# Fitting a minibinder to a helix-and-loop site on superoxide dismutase

How do you cover a patch of small hydrophobic side chains when arginines and a glutamate sit among them? A binder has to shield the greasy surface from water without leaving those charges buried and unpaired. That is the problem posed by this site on a superoxide dismutase from a Solirubrobacterales bacterium, and our candidate is a helical, 72-residue minibinder.

Target sequence, possibly a single domain: MAGASVKVLAILRPRGASDVRAAIASHAVEELRALWQLYSQGTVREMYSPGGPGAILILETESPATAEALLEQLPLLANHVMALELIELRPFAALRMLFAEAGRD

Starting binder: MSRRERLEDALLREFAGAMGALPNLEEKERYFADFIRRHRGNGELTEEQFEVVRAMFRDFRGIFLWEERQRQ

Co-folded model of the target and the binder:
């Protein structure tokens, strides 16, 4: 049904504390290609670097479980170089109050 | 994959490998500058691919600094 998708924040962080740059380097091109594929399909909507190892992604998928399944196929997650945290995002209550106020007149 | 696409992937893999292996920021910066100089003049990479290389350099610089902080 239209409007069934959810917005998901994905945070990729290093699983270990050392040798992460060598592991990232060995998967870098395949990781970029895989992320580009998800972006071009519209599944990943935004991608950000955290200024260190990892990535911050905004996705729109059917569910957080769908997002997890897709992201676990990324080379760095599949090879356990990175760990994944997912947070479902919903509109903040204060924003809804703003739209309710705007609509009264 | 075309021959040009395979060449482009090989160059990006070479760059990523150097970023992962080089021991300090000075060597990474020198390699980055030399890589750009070598490959811009011969048409092997598009301007968009040079932006990918610049982004990779920035990201690996950040990873290096993060690892240095872990040792403190």
């Amino acid at each position: 049904m239209a409007g069934a998708s959810v917005k998901v924040l994905a945070i990729l962080r290093p699983r270990g504390a050392s040798d992460v740059r060598a592991a990232i380097a060995s998967h870098a091109v395949e990781e970029l290609r895989a992320l580009w594929q998800l972006y071009s399909q519209g599944t990943v909507r935004e991608m950000y670097s955290p200024g260190g190892p990892g990535a911050i992604l905004i996705l729109e998928t059917e569910s957080p479980a769908t997002a997890e399944a897709l992201l676990e196929q990324l080379p760095l997650l599949a090879n356990h170089v990175m760990a994944l945290e997912l947070i479902e995002l919903r509109p903040f209550a204060a924003l809804r109050m703003l739209f309710a106020e705007a609509g009264r007149d | 994959m075309s021959r040009r696409e395979r060449l482009e992937d090989a160059l990006l893999r070479e760059f990523a490998g150097a970023m992962g292996a080089l021991p300090n920021l000075e060597e990474k910066e020198r390699y980055f500058a030399d890589f750009i100089r070598r490959h811009r003049g011969n048409g092997e990479l598009t301007e968009e691919q040079f932006e990918v290389v610049r982004a990779m350099f920035r990201d690996f610089r950040g990873i290096f600094l993060w690892e240095e902080r872990q040792r403190q």

All structures here are computer models, and the binding effects are predicted from them, not measured. Each mutant is compared with the parent, meaning the best design so far. Mutations are always in the binder.

## p.Arg13Trp, p.Phe60Met, p.Glu67Phe

Arg13 lies against target Val29 and pairs with Glu30. Phe60 covers target Arg21, Ile24 and Ala25, while Glu67 forms a salt bridge with Arg21 and hydrogen-bonds to the backbone there.

This mutant is thought to be far less able to bind, and it has no reliable docked position. Aromatic rings cannot replace those salt bridges, which may explain it.

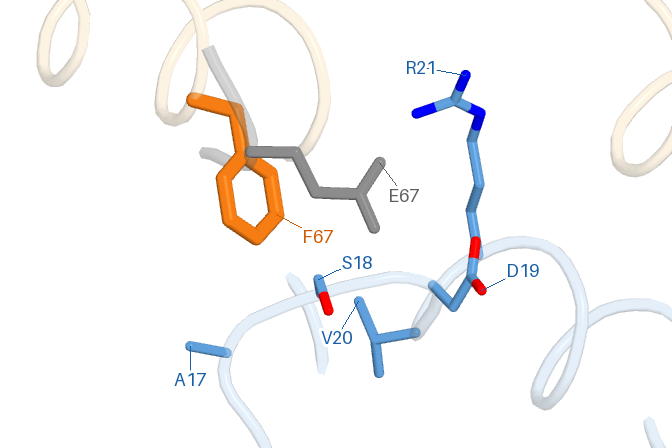
p.Glu67Phe overlaid on the parent's pose near target Val20 and Arg21, with the old side chain gray, the new orange and the target blue. Only one of the repeated predictions is pictured each time, with dashes for its possible hydrogen bonds; the description keeps to bonds found in a majority of the models.

## p.Glu48Gln, p.Gln49Phe

Both positions are in helix 3, and neither keeps hold of the target.

Following these mutations, the binder is predicted to bind more tightly, so it becomes the parent. The new side chains also stay off the target, and Arg13 now approaches the similarly charged target Arg33. The contacts don't explain the gain.

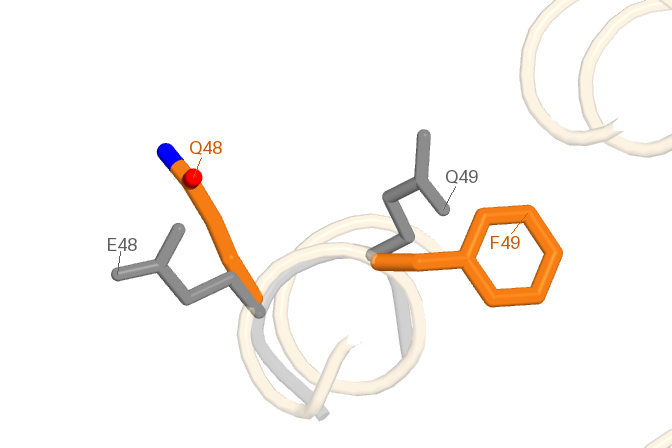
p.Glu48Gln and p.Gln49Phe, with no target residue close enough to draw.

## p.Arg13Leu, p.Ile63Lys

Arg13 still pairs with target Glu30. Ile63, in helix 3, nestles among target Arg21, Ile24 and Pro53.

The mutant likely binds far more loosely, with no convincing modelled complex. Leucine gives up the salt bridge, and lysine would put a positive charge in a greasy spot beside an arginine. Either could be costly.

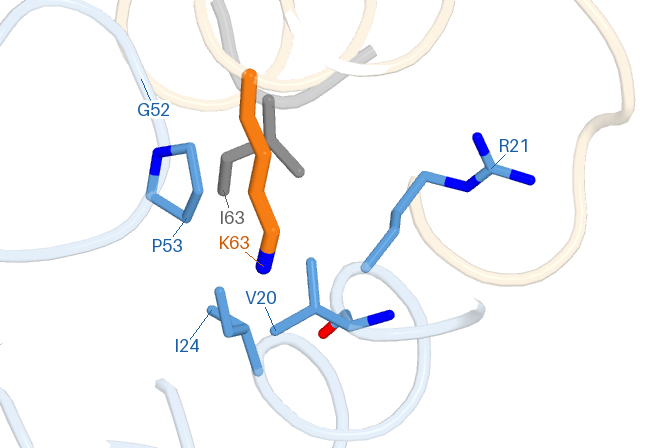
p.Ile63Lys overlaid on the parent's pose by target Arg21, Ile24 and Pro53.

## p.Phe60Tyr, p.Trp66His

Phe60 rests on the target helix around Ile24, and Trp66 spans target Pro14, Val20 and Pro53.

The modelled interface is plausibly much less stable, and placement becomes uncertain. Both replacements bring polar atoms to largely nonpolar surfaces, and histidine covers less area than tryptophan.

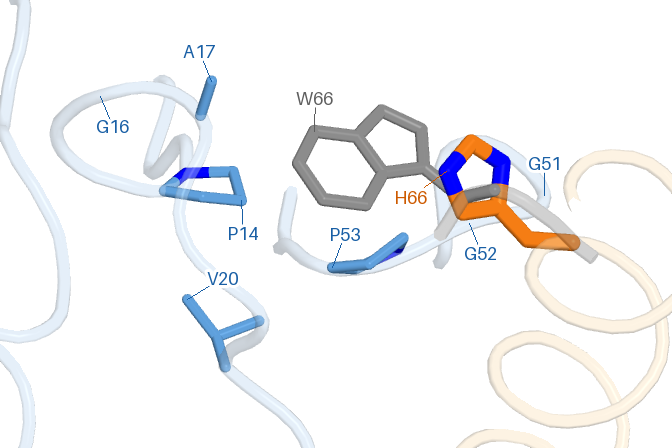
p.Trp66His near target Pro14, Val20 and Pro53.

## p.Arg13Leu, p.Gly20Ile, p.Ile63Val

Alongside Arg13 and Ile63, this changes Gly20 in helix 1, which makes a backbone hydrogen bond with target Arg21.

The combination is expected to leave the binder far less able to bind, with no dependable pose. Valine is a conservative swap, but the lost Arg13 charge and added bulk at position 20 prevent judging it alone.

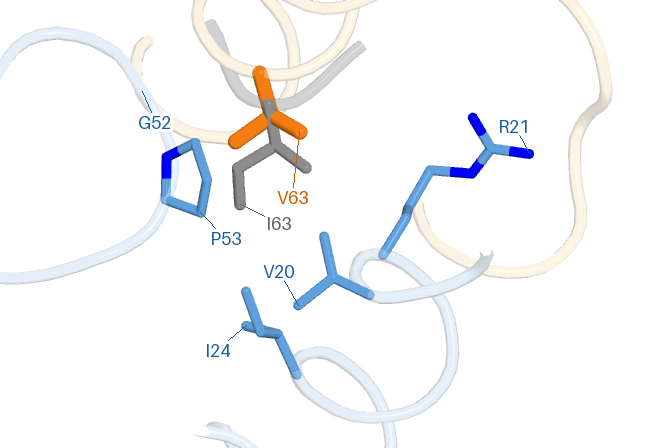
p.Ile63Val overlaid on the parent's pose beside target Arg21, Ile24 and Pro53.

## p.Leu12Phe, p.Ile63Ala, p.Phe64Arg

Leu12 grazes target Val29 and Phe64 brushes target Arg21, while Ile63 sits snugly against Ile24 and Pro53.

Predicted binding is much less tight, and the docking is unresolved even with Arg13 intact. Alanine probably leaves a hollow, and Arg64 may repel target Arg21.

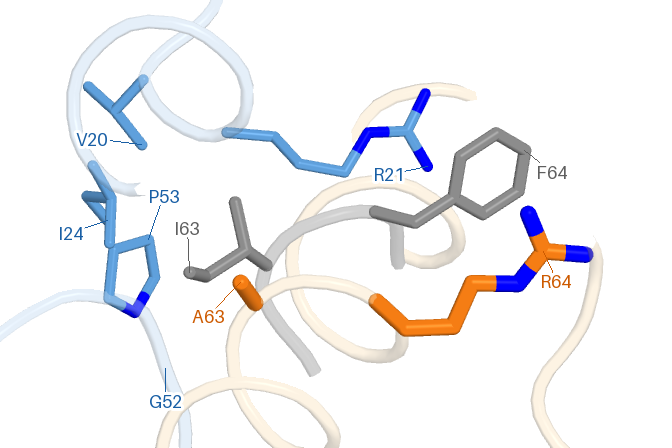
p.Ile63Ala and p.Phe64Arg near target Arg21, Ile24 and Pro53.

## p.Arg13Tyr, p.Met19Tyr, p.Gly20Ala

In helix 1, Arg13 reaches target Val29 and Glu30, Met19 skims target Arg21, and Gly20 bonds to that arginine through the backbone.

The binder likely binds far more loosely in the model, which cannot place it securely. The missing salt bridge is again a suspect, though crowding near Arg21 could contribute.

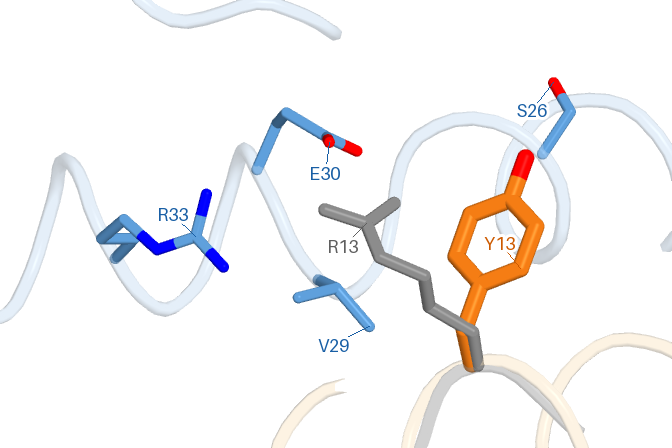
p.Arg13Tyr overlaid on the parent's pose by target Val29, Glu30 and Arg33.

## p.Leu12Val, p.Arg13Leu

These neighbours meet target Val29, Leu12 only lightly, and Arg13 also pairs with Glu30.

The predicted interface is much less stable, with no trustworthy arrangement. Since Leu12 contributes little contact, this points toward Arg13, although valine also suits helices less well than leucine.

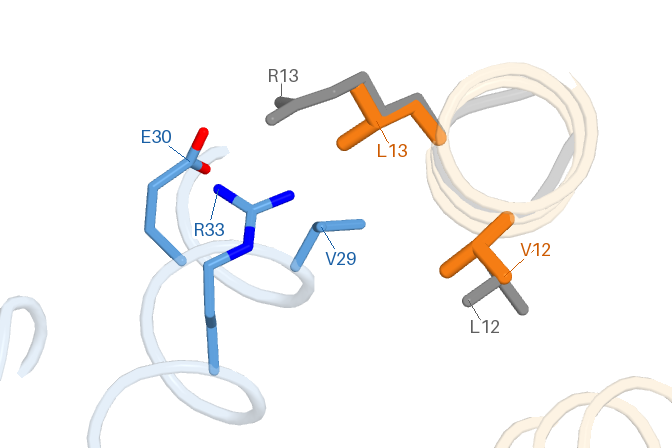
p.Leu12Val and p.Arg13Leu overlaid on the parent's pose near target Val29, Glu30 and Arg33.

## p.Leu12Glu, p.Arg13Ala, p.Ile63Met

This changes the same pair facing target Val29, plus Ile63 beside target Ile24 and Pro53.

The mutant is thought to be far less able to bind, and no clear complex emerges. Swapping a positive charge for a negative one near target Glu30 may hurt, and flexible methionine may fit less neatly than isoleucine.

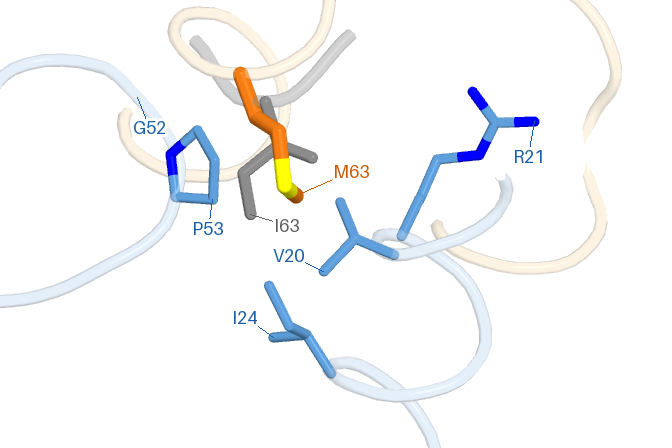
p.Ile63Met overlaid on the parent's pose among target Arg21, Ile24 and Pro53.

## p.Gly20Asp, p.Gly62Leu

Gly20 offers target Arg21 only a backbone hydrogen bond. Gly62, in helix 3, just reaches the target loop at Gly51 and Gly52.

With these mutations the binder is expected to bind more tightly, and both carry forward. Asp20 keeps the hydrogen bond, adds a salt bridge to Arg21 and contacts target Ala22 and Ala25. Leu62 leans on Gly51. Charge pairing or fuller packing may outweigh Glu67 losing its hydrogen bonds to the target backbone.

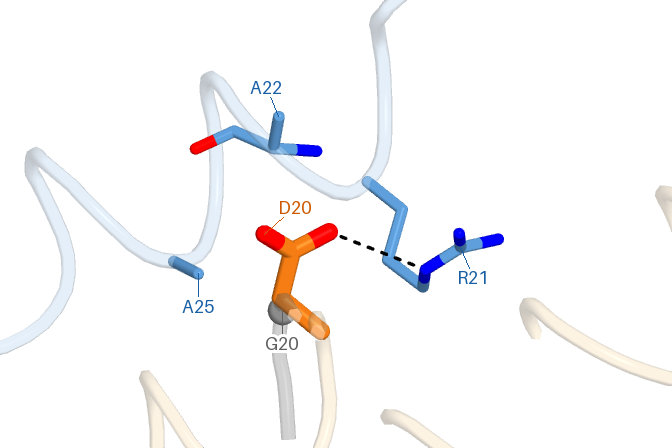
p.Gly20Asp beside target Arg21, Ala22 and Ala25.

## p.Met19Ser, p.Lys28Ile, p.Leu62Tyr

Met19 is at the fringe of target Arg21, Lys28 in helix 2 holds a positive charge near it, and Leu62 touches target Gly51.

The model suggests far looser binding and gives no firm placement. Tyrosine may crowd the loop, or the other mutations may disturb the binder's fold, outweighing any relief from charge repulsion.

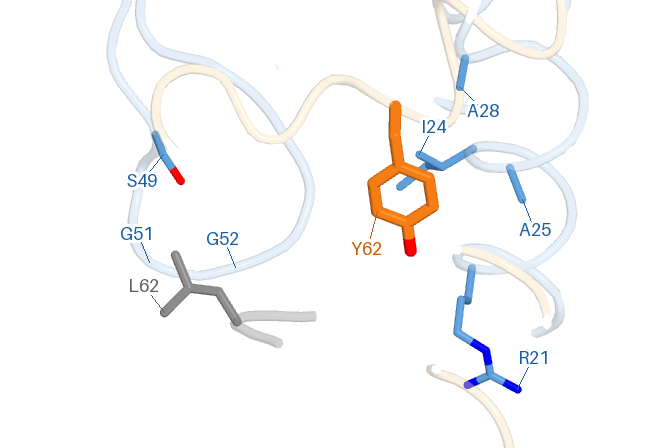
p.Leu62Tyr overlaid on the parent's pose near target Ser49, Gly51 and Gly52.

## p.Asp20Lys, p.Met56Trp, p.Phe60Tyr

Asp20 pairs with target Arg21, Met56 contacts target Leu32, and Phe60 lies over target Ile24 and Ala25.

The computed interface is plausibly far less stable, with its geometry left uncertain. Lysine would turn attraction to Arg21 into repulsion, and the larger helix 3 side chains may not fit.

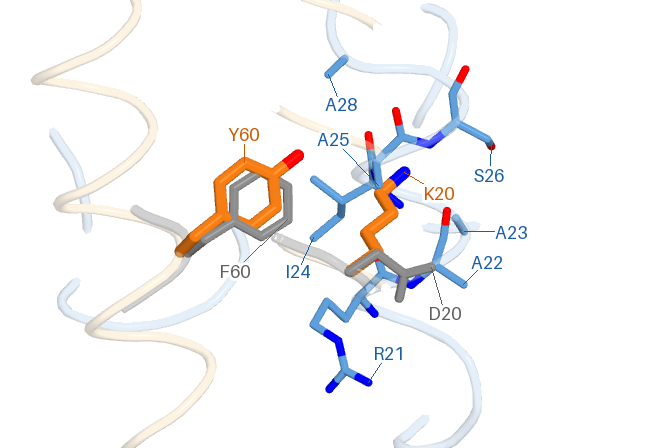
p.Asp20Lys and p.Phe60Tyr overlaid on the parent's pose near target Arg21, Ile24 and Ala25.

## p.Asp20Gly, p.Lys28Ala, p.Phe32Tyr

Asp20 and Lys28 present opposite charges to target Arg21. Phe32, in helix 2, has no lasting target contact.

This mutant is predicted to be better able to bind and becomes the parent. Gly20 loses the salt bridge but keeps the backbone hydrogen bond, Met19 gains one to Arg21, and Leu12 settles against target Val29. Ala28 and Tyr32 stay clear of the target. Removing the lysine's repulsion may help, but no mutant tests that alone.

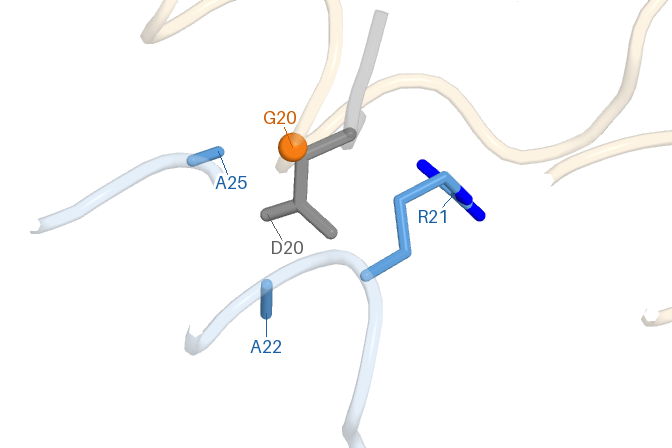
p.Asp20Gly by target Arg21, Ala22 and Ala25.

## p.Gly20Ala, p.Leu62Glu, p.Phe64Ala

Gly20 hydrogen-bonds to target Arg21, Phe64 now rests against that arginine, and Leu62 meets target Gly51.

The binder is expected to bind much less tightly. Ala20 adds contact with Arg21 and target Ala22, and Glu62 still reaches Gly51, but Ala64 hardly meets Arg21 and Leu12 slips off target Val29. Losing the ring or placing an unpaired acid against the loop could be responsible.

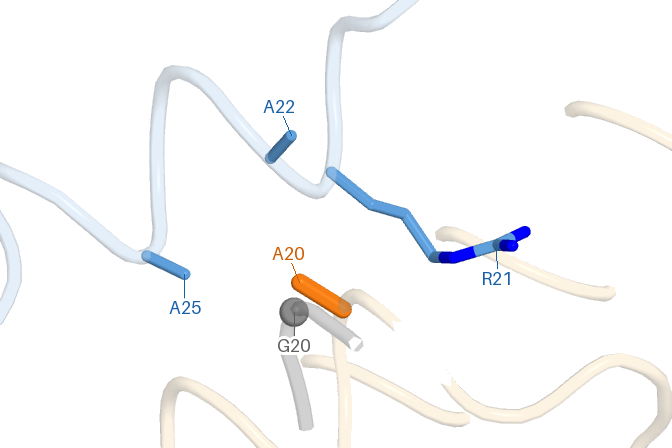
p.Gly20Ala next to target Arg21, Ala22 and Ala25.

## p.Gly20Asn, p.Phe64Met

Both old residues engage target Arg21, Gly20 by backbone and Phe64 by its ring.

The prediction is for looser binding. Asn20 keeps the hydrogen bond and reaches target Ala22 and Ala25, while Met64 still touches Arg21. However, Leu12 leaves target Val29 and Trp66 leaves target Gly52. A ring may suit the arginine better, or asparagine may nudge the binder aside.

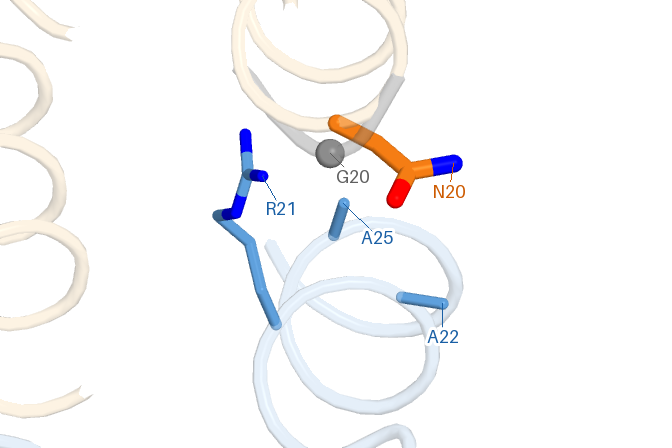
p.Gly20Asn near target Arg21, Ala22 and Ala25.

## p.Gly17Glu, p.Leu62Gly

Gly17, in helix 1, makes no consistent target contact, and Leu62 lies against target Gly51.

The modelled interface is about as stable as before, so the parent stays. Glu17 finds no partner, Gly62 only skims the loop, Trp66 loses target Gly52, and Arg69 loses its hydrogen bond to the Gly51 backbone. These loop contacts appear dispensable, unless Glu17 somehow compensates.

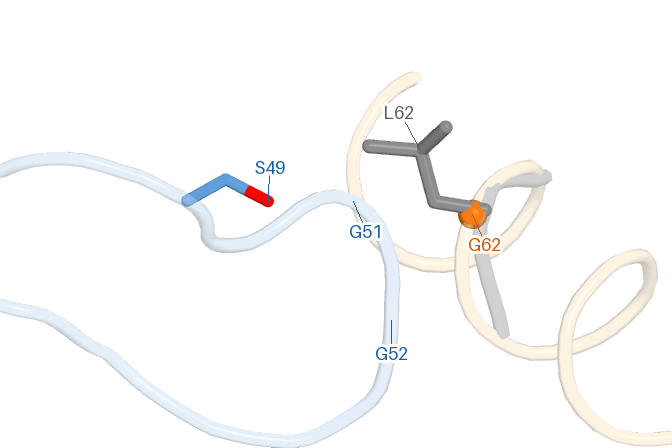
p.Leu62Gly by target Ser49, Gly51 and Gly52.

## What this target wants from a binder

The best design carries p.Lys28Ala, p.Phe32Tyr, p.Glu48Gln, p.Gln49Phe and p.Gly62Leu. It is predicted to bind far better than the starting binder, with a confidently modelled interface.

Final binder: MSRRERLEDALLREFAGAMGALPNLEEAERYYADFIRRHRGNGELTEQFFEVVRAMFRDFRLIFLWEERQRQ

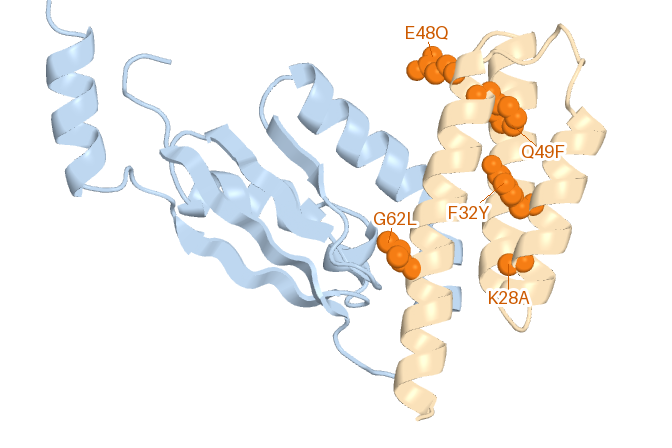
The final complex, with the target pale blue, the binder pale orange and side chains that differ from the start as orange spheres.

The predictions favor a hydrophobic face on helix 3: Phe60 over target Ile24 and Ala25, Ile63 between Ile24 and Pro53, and Trp66 across Val20 and Pro53. They also favor surrounding target Arg21 with the Phe64 ring, the Glu67 carboxylate and backbone hydrogen bonds from binder residues 19, 20 and 22. On helix 1, the preferred arrangement pairs Arg13 with target Glu30 and Asp9 with target Arg33, with Leu12 against Val29.

Position 20 accommodates glycine or aspartate, and position 62 leucine or glycine. The models argue against removing Arg13, shrinking the hydrophobic face or making it more polar, and adding positive charge near target Arg21. Every mutant changes several residues, so these preferences are inferences from combinations.